The starting design was a nanobody set against the RecA-dependent nuclease known as the recombination enhancement protein, with CDR2 on a helical face and CDR3 along a neighbouring loop.

Target: MVRKKKSVLTSDWEFCYLCGQQAECTHHVFGGSRRRTSTAEGFQVPLCNRCHNMSDNSVHFNRALELDLKQRCQAAYEKKHTREEFIKLIGRNYLE

Starting design: QVQLVESGGGLVQAGGSLRLSCAASGSSVSTYIMGWYRQAPGKQRELVAVIFSSGIIAYADSVEGRSTISSDNAKNTVYLQLSSLKPEDTAVYYCNAMRYPLLDGERGKDYWGQGTQVTVSS

Folding the sequences together gives this model.
Amino acid sequence: MVRKKKSVLTSDWEFCYLCGQQAECTHHVFGGSRRRTSTAEGFQVPLCNRCHNMSDNSVHFNRALELDLKQRCQAAYEKKHTREEFIKLIGRNYLE
Amino acid sequence: QVQLVESGGGLVQAGGSLRLSCAASGSSVSTYIMGWYRQAPGKQRELVAVIFSSGIIAYADSVEGRSTISSDNAKNTVYLQLSSLKPEDTAVYYCNAMRYPLLDGERGKDYWGQGTQVTVSS
């Protein structure tokens, strides 16, 4: 268990969350100053390099995907926590 | 697990419009990230439009303002409306579904249709 990564979105760490190809990296849904929080709370998913780098996709697709994943993480967190707790933890609300 | 069949392609004059359809079977489109891609001869396949199950939509710069992606969950079908068509839009258009992995315990996968040809004459 110590070697297995935590995710609120998936238990499968072998394959890319989006496309199902071999996983190649861990994507932290909230980066920068929130990266350690993403690890601790499981706001992370496996991705292949193509999906993770988003270099094969438009800027608009990458931005939309990032927003979608943030919304999914907030929704999962709020099953056991309040919206105010999420906003205190992450600093922003991604849901209505 | 999902099968995708595109239709609605054809020959159209520049400035015209087409509506492409992607009929899905085996699973509901509402559980996937649905997208349209295109590939012109000698070029790499490129994203055209995507719609997430949450309703978030994105378009490629090349078609922004000239395309609309939408879904009809009751018909299990995703559409791409193309307007103000240009010869440069000539390509095979493919429907794609990217699967979120926990919907039925299956891993994430993307699924592709066979494609539908769009040819825009000048």

All structures and effects on binding described here were computed, not measured. Numbering runs sequentially along each chain and follows no antibody scheme.

Binder Leu47, Val50, Phe52, Ile56 and Ala58 covered the target's helical surface from His60 to Asp68, while binder Ser54 and Tyr100 both hydrogen-bonded to Asp68. CDR3 followed the target loop between Asp12 and Gly20. Each candidate was made from, and compared with, the best design so far, called the incumbent.

The first candidate changed tyrosine 59 to histidine, proline 101 to asparagine and aspartate 110 to glutamate. Tyr59 had grazed target Ser58 and His60, Pro101 had rested on Tyr17, and Asp110 had shared a backbone hydrogen bond with Cys19. Predicted binding improved, and all three were kept. Asn101 hydrogen-bonded to target Thr10, Asp12 and the Tyr17 backbone, while Glu110 traded its backbone bond for a salt bridge to target Arg50. Either could explain the gain.

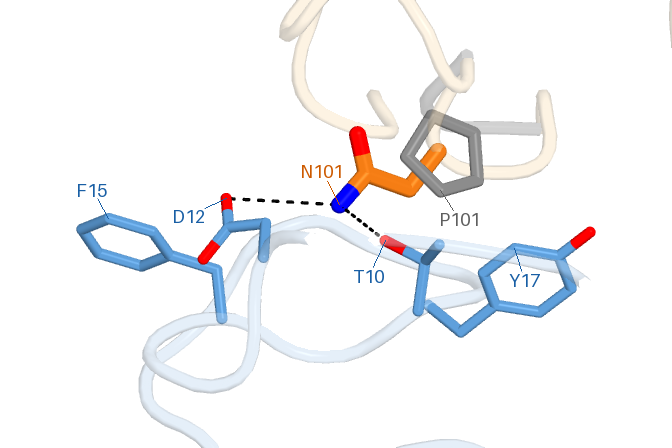
Proline 101 to asparagine near target Thr10, Asp12 and Tyr17, with the old side chain gray, the new orange and the target blue. The close-ups each come from a single predicted structure, whose polar contacts are dashed; only those that persist from model to model count as bonds in the text.

Next came isoleucine 33 to phenylalanine and histidine 59 to leucine. Ile33 had only brushed target Leu18, and His59 target His60. Predicted binding was weaker. Phe33 reached target Met54, but binder Phe52 lost target Phe61, perhaps a poor exchange.

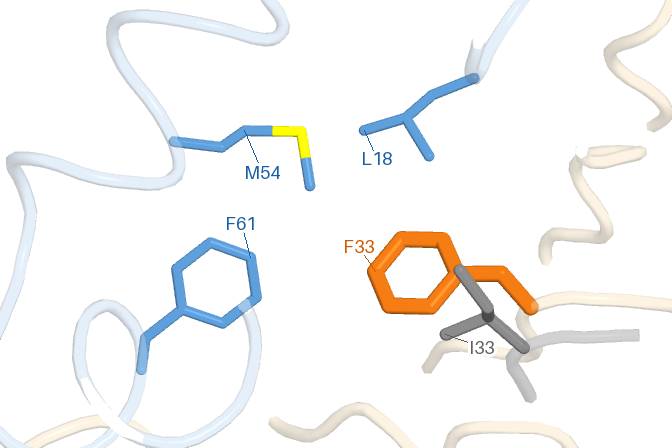
Isoleucine 33 to phenylalanine near target Leu18, Met54 and Phe61.

Serine 53 to threonine and leucine 102 to valine altered two residues without steady target contacts. The pair strengthened predicted binding and joined the incumbent. Thr53 merely grazed target Arg72 and Val102 found no partner, so the contacts did not explain why.

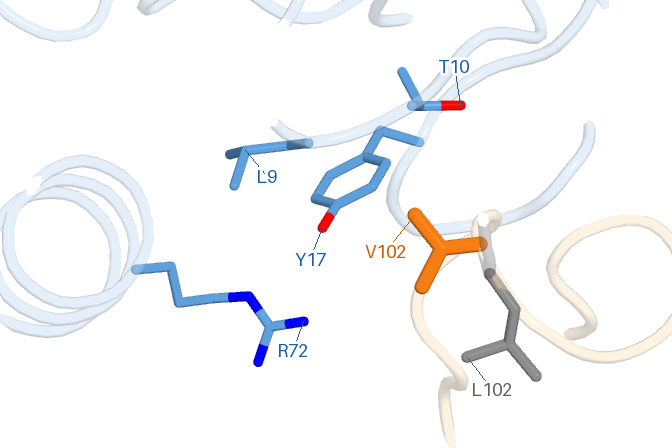
Leucine 102 to valine near target Leu9, Thr10 and Tyr17.

Valine 50 to leucine was paired with phenylalanine 52 to tyrosine. Both original residues had touched target Phe61, and Phe52 also Ala64, Leu65 and Asp68. Predicted binding was greatly reduced, and the candidate could not be placed reliably on the target. This patch may lack room for a longer branch or an added hydroxyl.

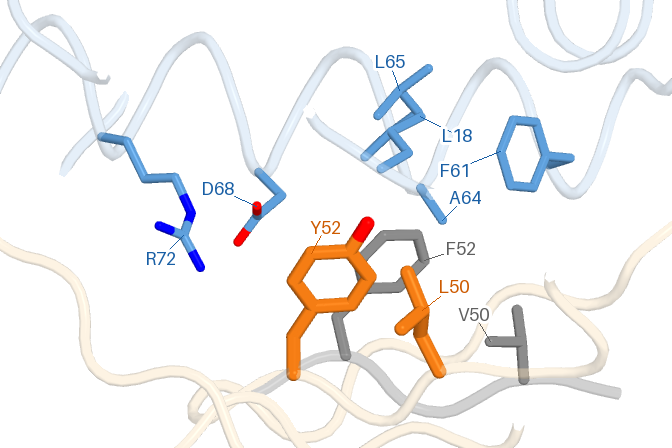
Valine 50 to leucine and phenylalanine 52 to tyrosine near target Phe61 and Leu65.

Another candidate returned histidine 59 to tyrosine, at the fringe of target Ser58 and His60, and changed the uncontacted valine 102 to glutamine. Predicted binding was essentially unchanged, and the incumbent stayed. Binder Tyr100 packed more widely, but both replacements remained peripheral, which probably made them tolerable.

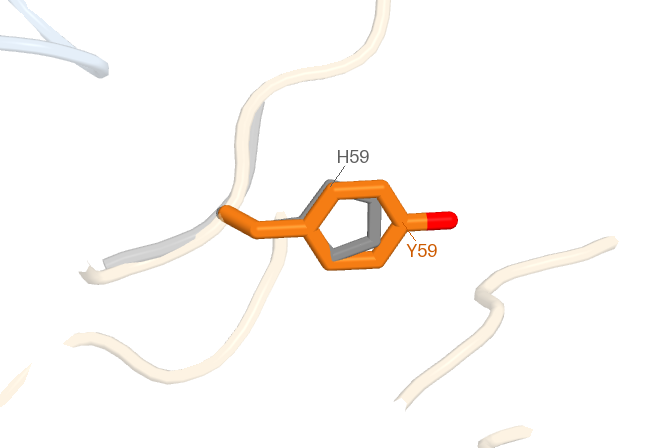
Histidine 59 to tyrosine, with no target residue near enough to draw.

Tyrosine 100 to leucine came with asparagine 101 to aspartate. Besides bonding to target Asp68, Tyr100 had touched Tyr17, Leu18 and Arg72, while Asn101 had held the Tyr17 backbone. The result was weaker predicted binding. Leu100 preserved the packing, but both hydrogen bonds disappeared, a likely cause.

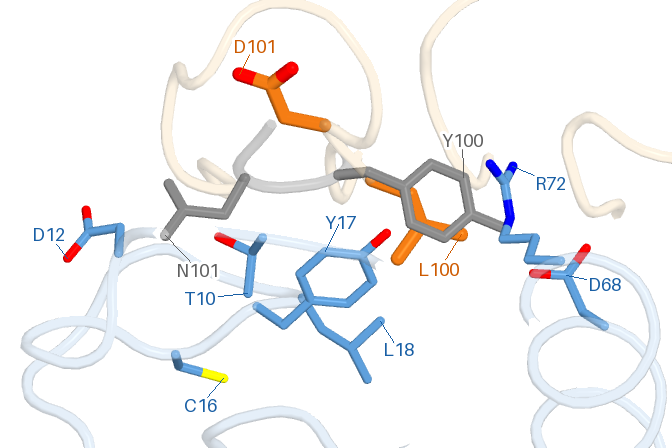
Tyrosine 100 to leucine and asparagine 101 to aspartate near target Tyr17 and Asp68.

Asparagine 101 to alanine was tried alone. In the incumbent, Asn101 had engaged target Tyr17 but no longer Thr10 or Asp12. Predicted binding was stronger, and alanine was carried forward. It kept the packing and backbone bond with Tyr17, while binder Tyr100 gained packing against target Leu65 and Asp68. The side-chain amide was apparently dispensable, and a smaller residue may have let the loop settle.

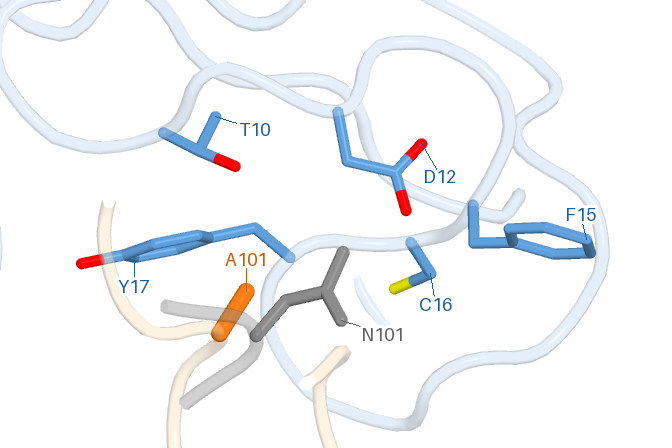
Asparagine 101 to alanine near target Thr10, Asp12 and Tyr17.

Phenylalanine 52 to valine, leucine 103 to isoleucine and arginine 107 to lysine followed. The originals had covered, respectively, the target's helical patch, Leu9 through Ser11, and Phe15. Together the replacements reduced predicted binding. Val52 fell short of target Phe61 and Leu65, and Ile103 lost Ser11. New CDR2 hydrogen bonds to target Asp68 seemingly could not offset the thinner packing.

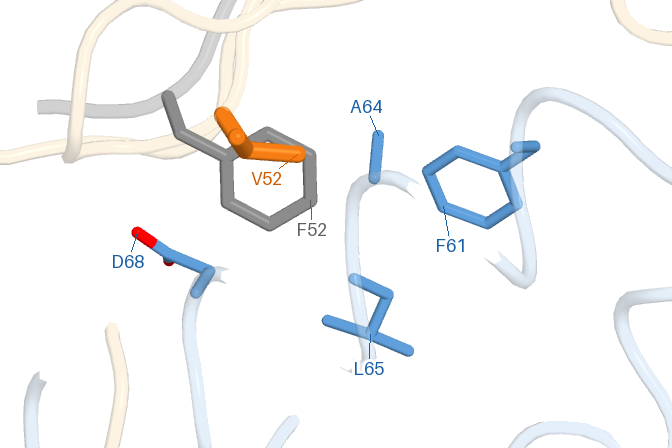
Phenylalanine 52 to valine near target Phe61, Ala64, Leu65 and Asp68.

The next candidate combined tyrosine 100 to arginine, alanine 101 to proline and lysine 109 to glycine. Tyr100 had bridged the target's loop and helix, while Ala101 and Lys109 had bonded to the backbones of target Tyr17 and Leu18. Predicted binding was much weaker. Arg100 formed a salt bridge with target Asp68 but lay near the like-charged Arg72. Both backbone bonds went, and proline has no amide hydrogen to donate. Repulsion and lost pairing may both have contributed.

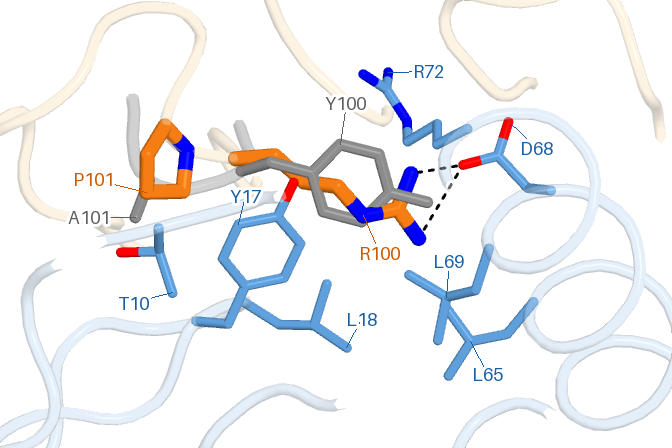
Tyrosine 100 to arginine and alanine 101 to proline near target Tyr17, Asp68 and Arg72.

Isoleucine 56 to valine accompanied leucine 103 to phenylalanine and aspartate 104 to serine. Ile56 had lain against target Ala64, Leu67 and Asp68, Leu103 against Leu9 through Ser11, and Asp104 had hydrogen-bonded to Ser11. A large reduction in predicted binding followed. Val56 lost Asp68, and neither Phe103 nor Ser104 held a steady contact, suggesting that this stretch of CDR3 had come loose.

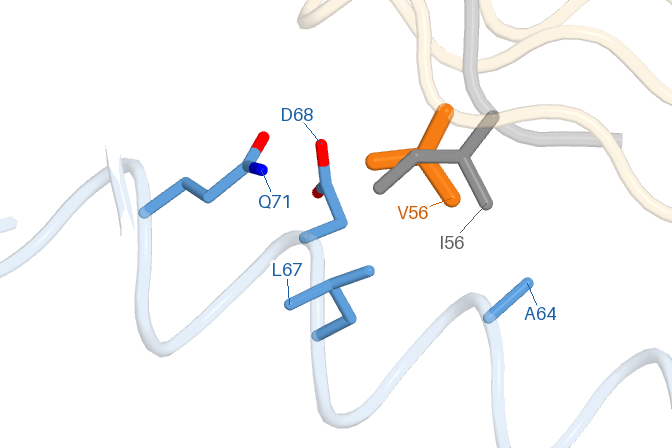
Isoleucine 56 to valine near target Ala64, Leu67 and Asp68.

Isoleucine 56 to phenylalanine, on its own, altered the same contact with target Ala64, Leu67 and Asp68. Predicted binding weakened. The ring kept those partners and added Gln71, but binder Met98 lost target Phe61 and binder Asp104 lost a bond to Ser11. The bulk may have disturbed the fit elsewhere.

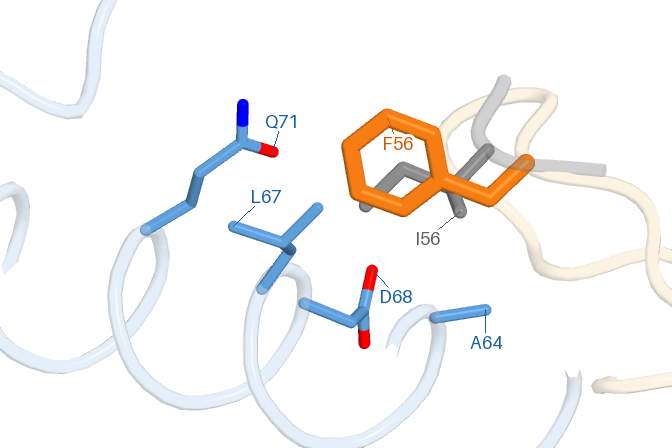
Isoleucine 56 to phenylalanine near target Leu67, Asp68 and Gln71.

Tyrosine 100 to phenylalanine, leucine 103 to glutamine and arginine 107 to proline involved residues that had engaged target Asp68, Leu9 through Ser11, and Phe15, respectively. Predicted binding was sharply reduced. Phe100 retained most of the ring's packing but lacked the hydroxyl for Asp68. Gln103 gained a backbone bond to Leu9 but left Ser11, and Pro107 left Phe15. Any of these losses could have mattered.

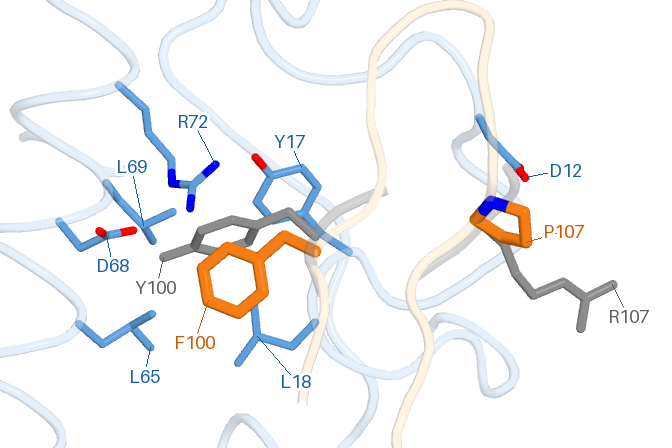
Tyrosine 100 to phenylalanine and arginine 107 to proline near target Asp12, Tyr17 and Asp68.

Valine 50 to leucine and tyrosine 100 to phenylalanine were then combined with methionine 98 to lysine. Val50 and Met98 had shared target Phe61, and Met98 and Tyr100 had shared target Leu18. This candidate had far weaker predicted binding and no dependable pose. Burying a charge among hydrophobic residues was a plausible cause, although the other replacements had each appeared in large setbacks already.

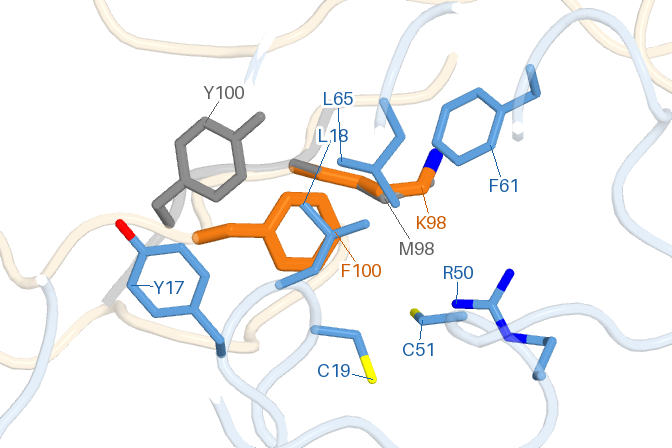
Tyrosine 100 to phenylalanine and methionine 98 to lysine, laid onto the earlier pose, near target Leu18 and Phe61.

Tyrosine 100 to proline singled out the residue spanning target Tyr17, Leu18, Leu65, Asp68, Leu69 and Arg72. It greatly weakened predicted binding. Proline only skimmed Tyr17 and Leu18, and the nanobody shifted, consistent with tyrosine anchoring the interface.

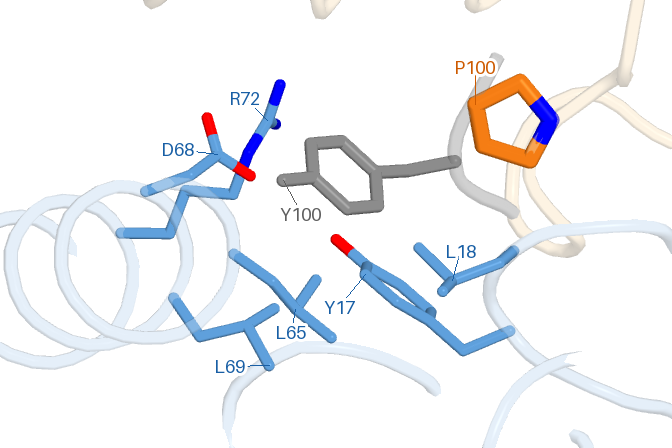
Tyrosine 100 to proline near target Tyr17, Leu18 and Asp68.

Tyrosine 100 to histidine, at that same site, came with glycine 108 to arginine, where glycine had bonded to the backbone of target Gly20. Predicted binding was much reduced. His100 hydrogen-bonded to target Asp68 and Arg72 but lost Leu18, Leu65 and Leu69, while Arg108 made no stable contact. Polar bonds apparently could not replace the lost packing and backbone pairing.

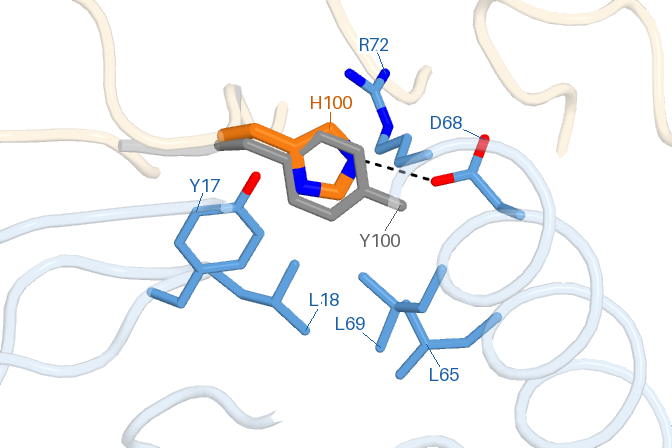
Tyrosine 100 to histidine near target Tyr17, Asp68 and Arg72.

Phenylalanine 52 to leucine and glycine 108 to tryptophan changed the ring on the target's helical patch and the backbone partner of target Gly20. Predicted binding became far weaker. Leu52 missed target Phe61 and Leu65, while Trp108 met Leu18 and Cys19 but gave up the Gly20 bond. That bond may depend on a backbone shape that glycine adopts most easily.

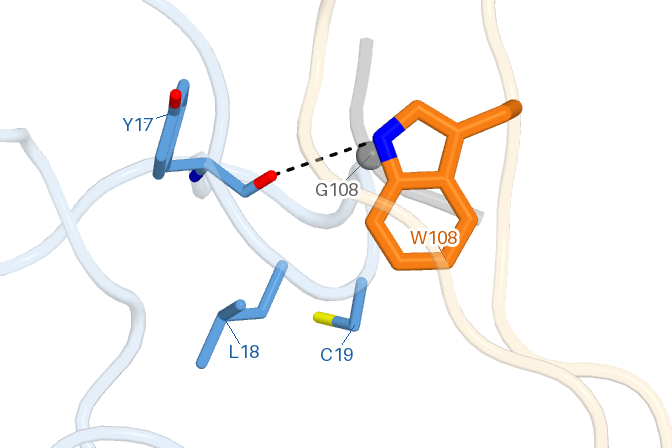
Glycine 108 to tryptophan near target Leu18 and Cys19, with the old binder laid onto the new pose.

Arginine 99 to threonine replaced a residue in only light contact with target Tyr17 and Leu18. Predicted binding was reduced. Threonine touched them just as lightly, so the contacts offered no explanation.

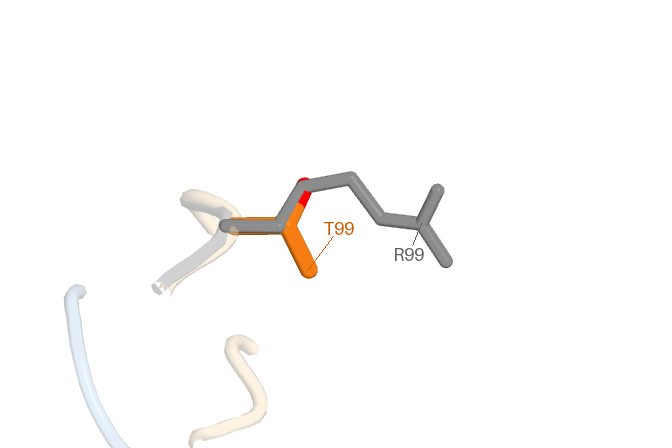
Arginine 99 to threonine, with no target residue near enough to draw.

Arginine 107 to tyrosine was paired with lysine 109 to tyrosine. Arg107 had leaned on target Phe15, and Lys109 had bonded to the Leu18 backbone. The pair gave weaker predicted binding. Both contacts survived and Tyr107 added target Asp12, but binder Leu103 and Asp104 each lost a contact with target Serine 11, perhaps because the rings displaced the loop.

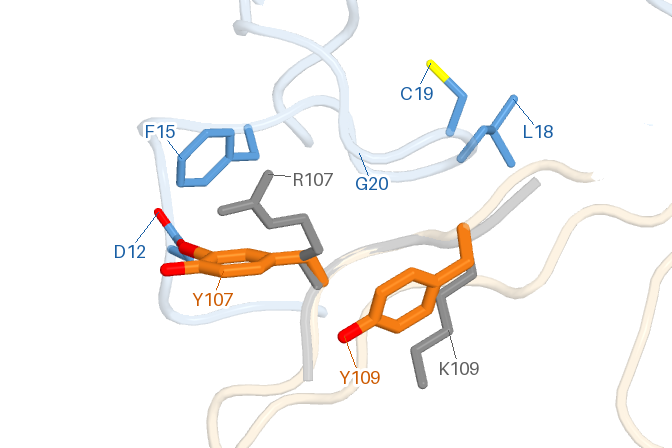
Arginine 107 to tyrosine and lysine 109 to tyrosine near target Asp12, Phe15 and Leu18.

Serine 54 to proline changed a hydrogen-bond partner of target Asp68. Predicted binding was greatly reduced. Pro54 made no lasting contact, so the missing hydroxyl was a likely cause, though proline may also have distorted the CDR2 turn.

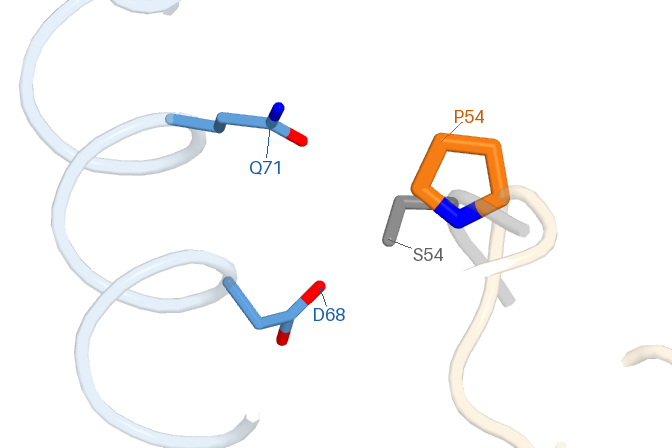
Serine 54 to proline near target Asp68 and Gln71.

The best design overall was the incumbent established by asparagine 101 to alanine. Relative to the start, it carried serine 53 to threonine, tyrosine 59 to histidine, proline 101 to alanine, leucine 102 to valine and aspartate 110 to glutamate. Its predicted binding was far stronger, and its interface was modelled with confidence.

Final design: QVQLVESGGGLVQAGGSLRLSCAASGSSVSTYIMGWYRQAPGKQRELVAVIFTSGIIAHADSVEGRSTISSDNAKNTVYLQLSSLKPEDTAVYYCNAMRYAVLDGERGKEYWGQGTQVTVSS

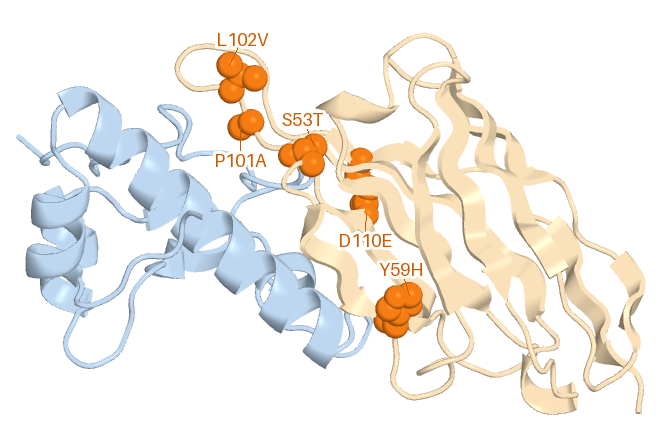
The final complex, with the target pale blue, the binder pale orange and side chains that differ from the start as orange spheres.

On the target's helical face, the predictions favored closely fitted hydrophobic side chains: binder Val50, Phe52 and Met98 around target Phe61, and binder Ile56 beside target Ala64 and Leu67. They also favored hydroxyls from binder Ser54 and Tyr100 for target Asp68, with the tyrosine ring bridging helix and loop. Along the target loop, they favored backbone pairing through binder Ala101, Gly108 and Lys109, with the first two kept small. Binder Leu103 and Asp104 supported this at target Leu9 through Ser11, as did acidic Glu110 opposite target Arg50.

The clearest things to avoid, each tested alone, were proline at binder position 54 or 100, phenylalanine at 56 and threonine at 99. Combined replacements argued less directly against smaller residues at 52, extra bulk at 50 or 108, and positive charge at 98 or 100. Added contacts seldom improved predicted binding when they came at the expense of these anchors.